A histidine set between two tyrosines along a helix is the most distinctive residue of the site examined here, on an SCP domain-containing protein from Mytilus.

The target sequence, which may be one domain of that protein, is: MGGKSTVPEIKKDDWKDIALRAHNKVRKLHNAPPLKYSKDLSMYAQNHALYLKTKTKVHRSGMYCQGEHIGENIAERILPASVKEYGGKDVTQDWYNEIEQYSYYDNDPPNRTKTKCRNFTQLIWKDTKEVGFGMTVKGRRVIVVACYKPVGNIKGKYPDNVLPRLVQEESERRFSKCLSPRDNESDEDDNI

The starting design, a 63-residue minibinder, is: VSEEFETFYDEDGDIDLRFTRKKAHGEPASEEEFREVMKFLLELAEEDPEASVKLYDKVRRRP

Structure prediction before any mutation:
């Protein structure tokens, strides 16, 4: 993590745990239950990352298991020499930043908008329970794949699964304390 | 041939539940079979990455 390097430093098992925790941090902000780590999904993600390493463009695998699709997020980055590391928090932040393209006013966003924010929507998809991670590095090219089960990004299911951020609830709790009645200006303890 | 249904991706890559139909090929692999194949592919990638990628490409698509 110190000085500059021509190849970004990737820490093996740490990065997956960091990615899981980063996922669950933003999921909590959106009232989605925490994901559990899956070794099986990580194997699937790693196989796809290795496959994508041989391709000039990334694309989803279309993987099926037991007649159901596996959800996928993919990041491809060509890291500049100034970047010293790229890990689980970085990739989670990159996927989460797609929230800037998502509109909660359109509870089932148009297909073009979904393409620009599909990593974000899968990341916080309420009904998804498990995640696994895979990564490959070739020179400065980093590819990260996450696999999710059950699959998210189901047309027609966005309103129930892509919930708004919860920051407002914290403020509302404090406001309700401020609404304590003032029906006794005497020595009582309430605002009562 | 109507017992199994397949899920379709729309042009943006999202699953579209409106278009469900029977798969044209046989049974999907069990979770254990799929896991064992994926484990084998990772091991193969250490010895012969090109062979692993080619086989993975066939396996991921399923029949």

All structures and binding outcomes are computed predictions, not measurements. In the starting model, the binder's two helices lie against the target helix bearing Tyr44, His48 and Tyr51 and a nearby loop, while its second strand reaches target Lys114 and the stretch around Lys155. Each mutant is compared with the parent sequence, meaning the best design so far.

## Mutant 1: E11R

For E11R, the prediction is essentially unchanged binding. Binder Glu11 sits in a loop and only grazes target Asn111, and arginine finds no lasting partner. The position is probably too peripheral for a charge reversal to matter. Glu11 is retained.

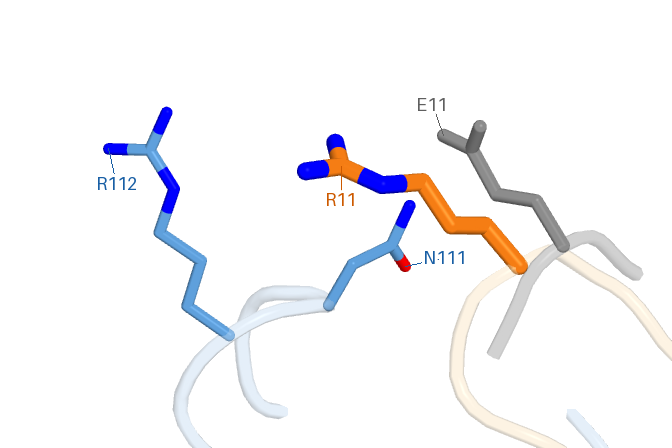
E11R is shown near target Asn111 and Arg112, with the old side chain gray, the new one orange and target residues blue. Only one of the repeated predictions is pictured each time, with dashes for its possible hydrogen bonds; a bond that most other predictions lack is treated as absent in the text.

## Mutant 2: Y56S

Given Y56S, the model expects greatly diminished binding. Tyr56, on the binder's second helix, rests against target Asn47, His48 and Tyr51 and hydrogen-bonds to His48. The mutant cannot be placed reliably on the target, plausibly because serine is too small to replace the ring. The change is rejected.

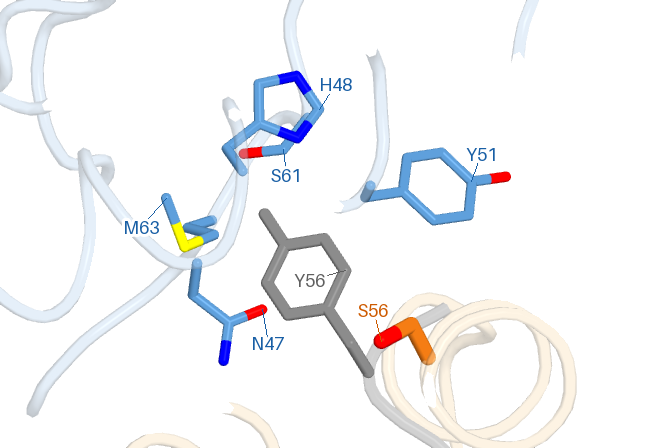
Y56S is shown with target Asn47, His48 and Tyr51.

## Mutant 3: L42W

With L42W, the binder is predicted to hold the target much as before. Leu42, on the binder's first helix, lies against target Met43, Gln46 and Asn47. Tryptophan keeps the first two contacts and makes a backbone hydrogen bond to Asn47. Binder Val53 gains target Leu50 while binder Arg60 loses target Ser61, an apparently even trade. Leu42 stays.

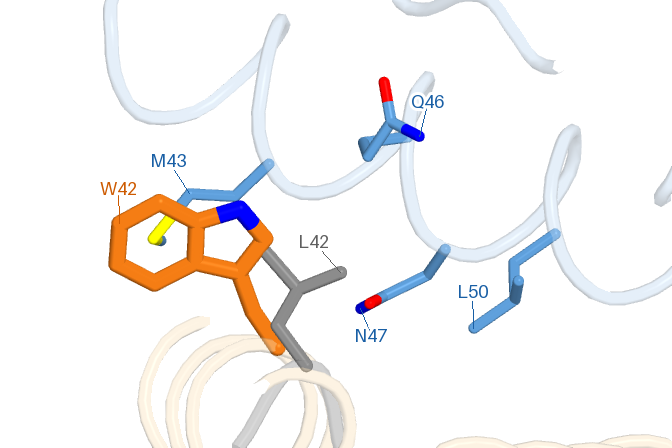
L42W is shown with target Met43, Gln46, Asn47 and Leu50.

## Mutant 4: Y56F

The change modeled here is Y56F, and it appears to leave binding about the same. Phenylalanine gives up the hydrogen bond to target His48 but still covers Asn47, His48 and Tyr51, and also touches Ser61 and Met63. This suggests that the ring matters more than its hydroxyl. The parent sequence keeps tyrosine.

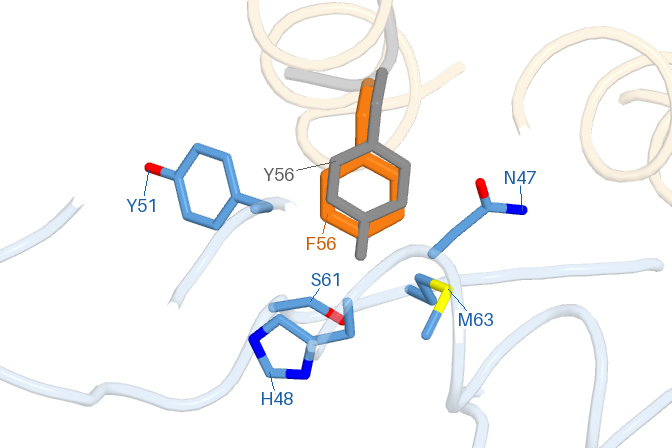
Y56F is shown with target Asn47, His48, Tyr51, Ser61 and Met63.

## Mutant 5: I15V

For I15V, the predicted effect on binding is negligible. Ile15, on the binder's second strand, contacts target His69 and Val151 and pairs with the backbone of Asn153 and Lys155. Valine keeps none of these contacts, so the strand probably contributes little. The change is not carried forward.

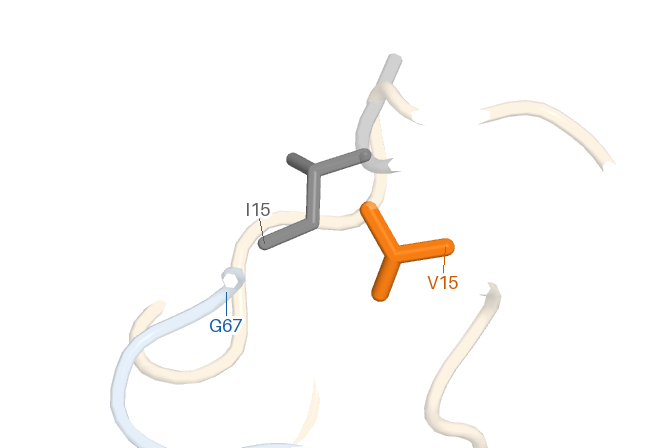
I15V is shown near target Gly67, with the old binder laid onto the new pose.

## Mutant 6: D57A

Given D57A, binding is expected to fall sharply. Asp57, on the binder's second helix, leans on target Tyr51, and the alanine mutant yields no trustworthy placement. That contact alone does not explain so large a loss. Asp57 is retained.

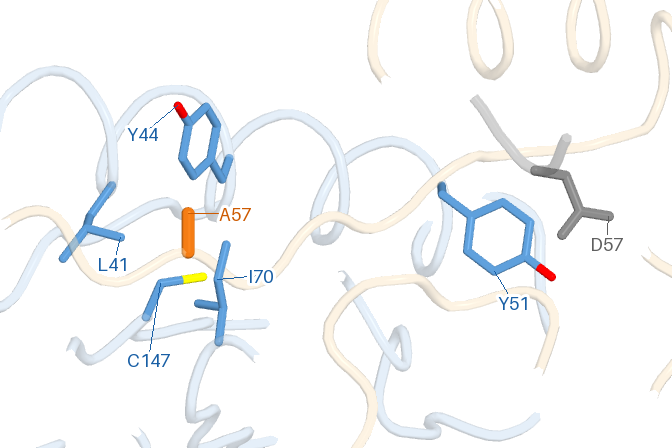
D57A is laid onto the earlier design's pose, with target Tyr44 and Tyr51 among the residues drawn.

## Mutant 7: R60V

With R60V, the modeled binder may well bind just as before. Arg60, on the binder's second helix, contacts and hydrogen-bonds to target Tyr51 and the Ser61 backbone. Valine instead sits against target Ser61 and Met63 in a shifted pose, where nonpolar contact may offset the lost bonds. Arg60 stays.

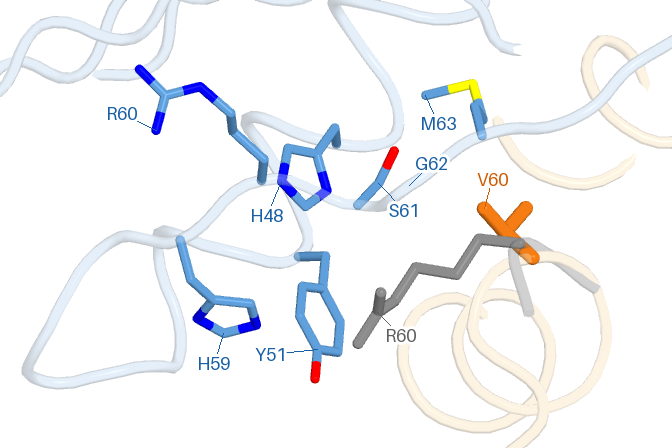
R60V is shown with target Tyr51, Ser61 and Met63.

## Mutant 8: S30A

When S30A is modeled, binding appears unaffected. Binder Ser30, in a loop, only brushes target Gln66, and alanine has no persistent contact. Neighboring binder Glu31 gains a hydrogen bond to Gln66 without evident benefit. The parent sequence stands.

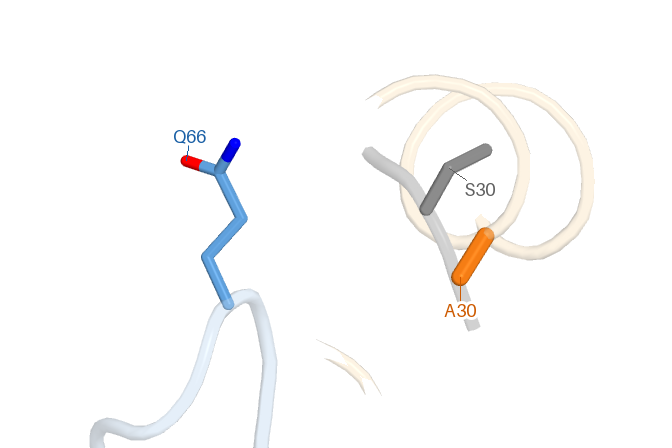
S30A is shown with target Gln66.

## Mutant 9: E31V

For E31V, the prediction is no appreciable difference in binding. Glu31, on the binder's first helix, forms a salt bridge with target Lys149 but lies near the like-charged Asp40. Valine preserves the contacts with target Cys65 and Gln66 while removing both attraction and repulsion, which may cancel. Glu31 is retained.

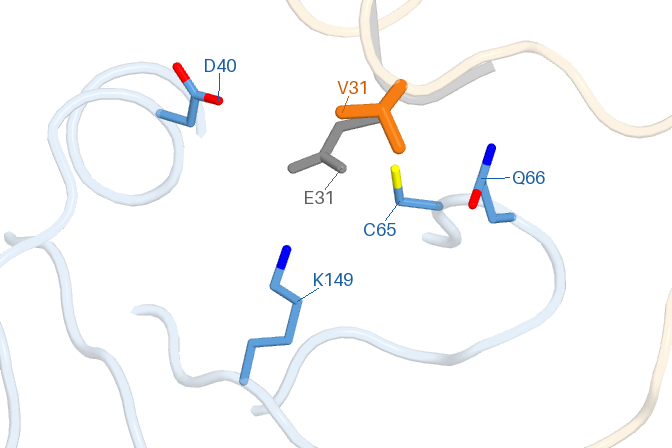
E31V is shown with target Asp40, Cys65, Gln66 and Lys149.

## Mutant 10: R18Y

Given R18Y, the model expects largely unaltered binding. Arg18, on the binder's second strand, puts a positive charge near target Lys155, whereas tyrosine has no stable partner. Any relief may be offset by lost bonds from binder Asp14 to target Lys114 and from binder Ile15 to target Lys155. Arg18 stays.

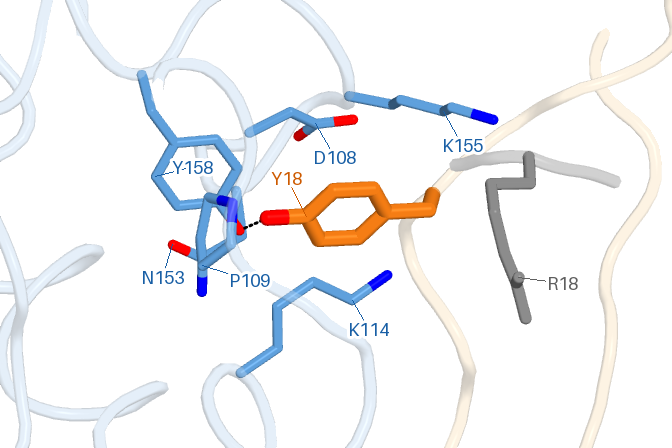
R18Y is shown with target Lys114, Asn153 and Lys155, with the old binder laid onto the new pose.

## Mutant 11: D12E

With D12E, the binder is predicted to bind about as well as before. Binder Asp12 hydrogen-bonds to target Asn111 from a loop. The longer glutamate keeps the charge but loses the contact, which therefore seems dispensable. The change is not kept.

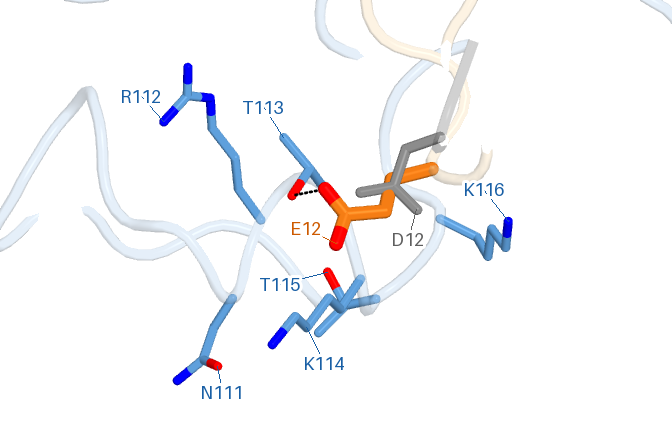
D12E is shown with target Asn111 through Lys116.

## Mutant 12: P63Q

The change modeled here is P63Q, and it appears to enhance binding. The binder's terminal Pro63 has no lasting contact, whereas glutamine lies against target Tyr64 and hydrogen-bonds to its backbone. A flexible amide suits exposed loop backbone and may help anchor the end of the binder. This mutant becomes the parent sequence.

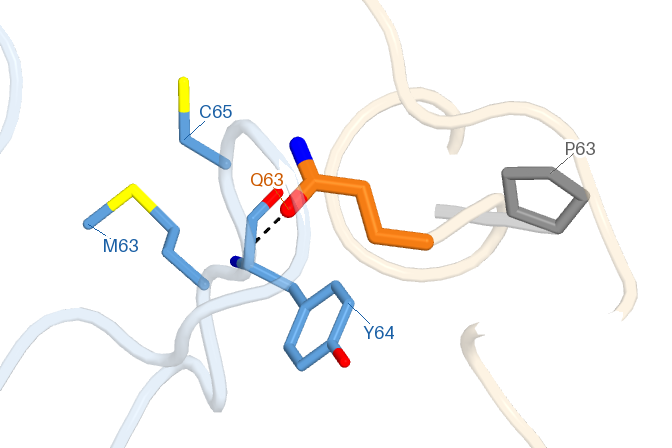
P63Q is shown with target Met63, Tyr64 and Cys65, with the old binder laid onto the new pose.

## Mutant 13: F34M

For F34M, the prediction is stronger binding. Phe34, on the binder's first helix, presses against target Tyr44, Met63 and Cys65, while methionine only skims the first two. However, binder Leu41 now reaches target Asn47, and binder Arg60 and Gln63 both meet target Met63. Binder Asp10 and Asp14 lose contacts around target Lys155. The slimmer, flexible side chain may let the helices settle more closely. F34M joins P63Q in the parent sequence.

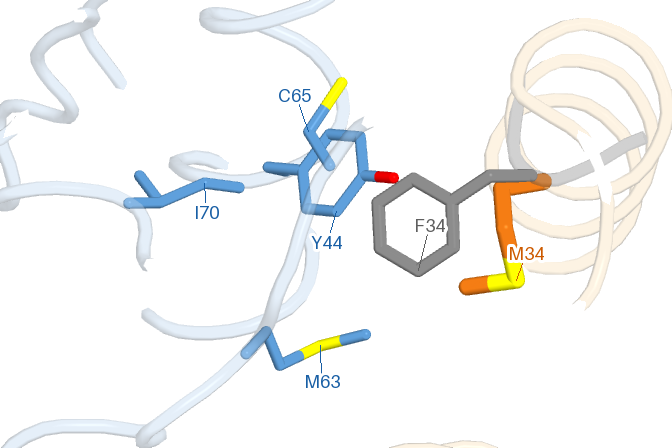
F34M is shown with target Tyr44, Met63, Cys65 and Ile70.

## Mutant 14: S30T

Given S30T, binding is expected to stay level. Neither serine nor threonine at this binder loop position holds a contact with the target, consistent with the neutral result for alanine. Ser30 is retained.

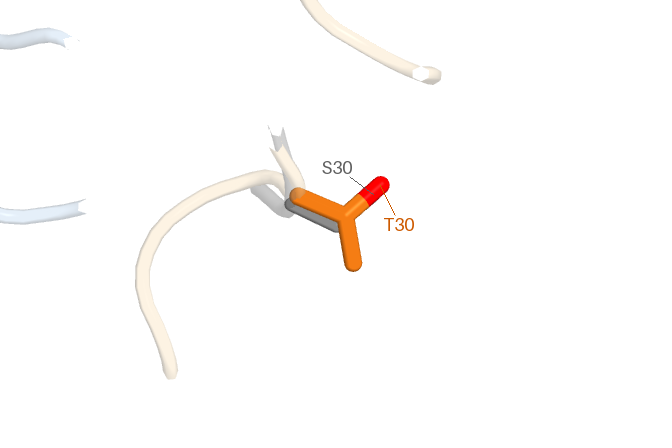
S30T is shown with no target residue close enough to draw.

## Mutant 15: H25P

With H25P, the binder is predicted to bind more tightly. Neither residue engages the target steadily from this binder loop, so contacts do not explain the gain. Proline restricts the backbone and might favor a useful loop shape. The change is carried forward with F34M/P63Q.

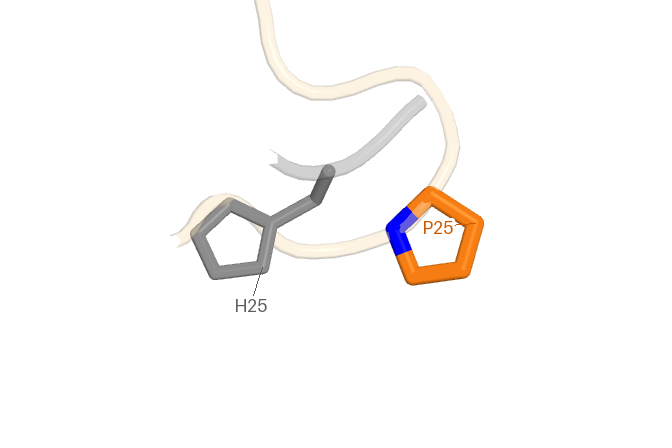
H25P is shown with the old binder laid onto the new pose and no target residue close enough to draw.

## Mutant 16: Y56Q

When Y56Q is modeled, binding appears severely impaired. Glutamine still touches target Asn47 and Tyr51 and bonds to the Asn47 backbone, but loses tyrosine's contact with His48. Binder Arg60 switches a hydrogen bond from target Tyr51 to His48, and binder Lys39 and Val53 lose target Met43 and Thr54, respectively. New polar bonds apparently cannot replace a broad aromatic face. Tyr56 stays.

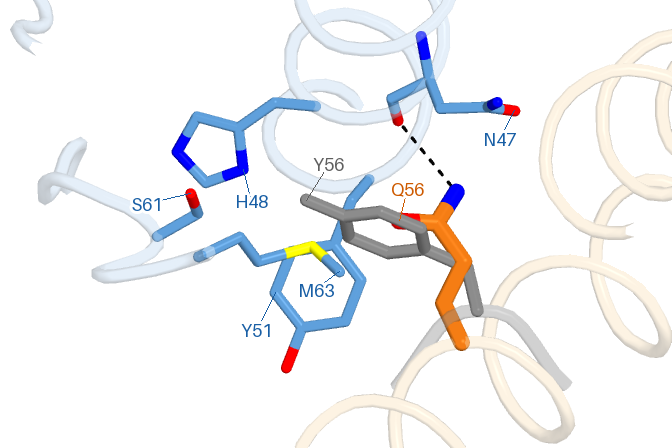
Y56Q is shown with target Asn47, His48 and Tyr51.

## Mutant 17: K22P

For K22P, predicted binding is about the same. This binder loop position has no sustained target contact before or after, and the result suggests that proline is not helpful at every loop position. The parent sequence stands.

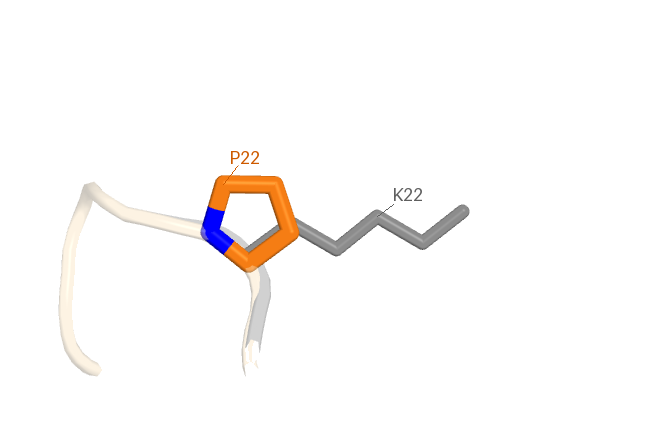
K22P is shown with no target residue close enough to draw.

## The best design and the target's preferences

The best design carries H25P/F34M/P63Q and is predicted to bind far better than the start, with a confidently modeled interface.

Its sequence is: VSEEFETFYDEDGDIDLRFTRKKAPGEPASEEEMREVMKFLLELAEEDPEASVKLYDKVRRRQ

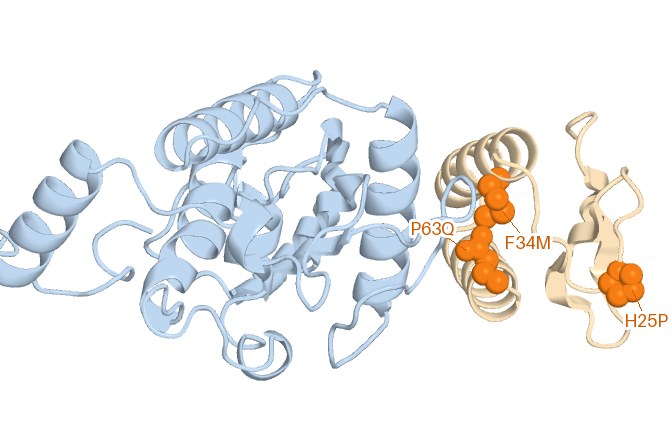
The final complex is shown with the target pale blue, the binder pale orange and the H25P/F34M/P63Q side chains as orange spheres.

The predictions favor an interface carried by the binder's two helices. On the first, Met38, Lys39, Leu41 and Leu42 supply aliphatic surface to the target patch of Met43, Tyr44, Gln46 and Asn47, while binder Arg35 pairs with target Asp40. Methionine is preferred to phenylalanine at binder position 34. On the second helix, position 56 calls for an aromatic ring against target Asn47, His48 and Tyr51, with binder Val53, Asp57 and Arg60 also gathered around Tyr51. Outside the helices, the binder benefits from glutamine at 63, which reaches the target Tyr64 backbone, and from proline at 25.

The changes to avoid, according to the models, are replacing the ring at binder position 56 with serine or glutamine and trimming Asp57 to alanine. Binder positions 31, 42 and 60 tolerate the substitutions tried. Changes in the second strand and its preceding loop bring no predicted gain, and that region makes no steady target contact in the final complex.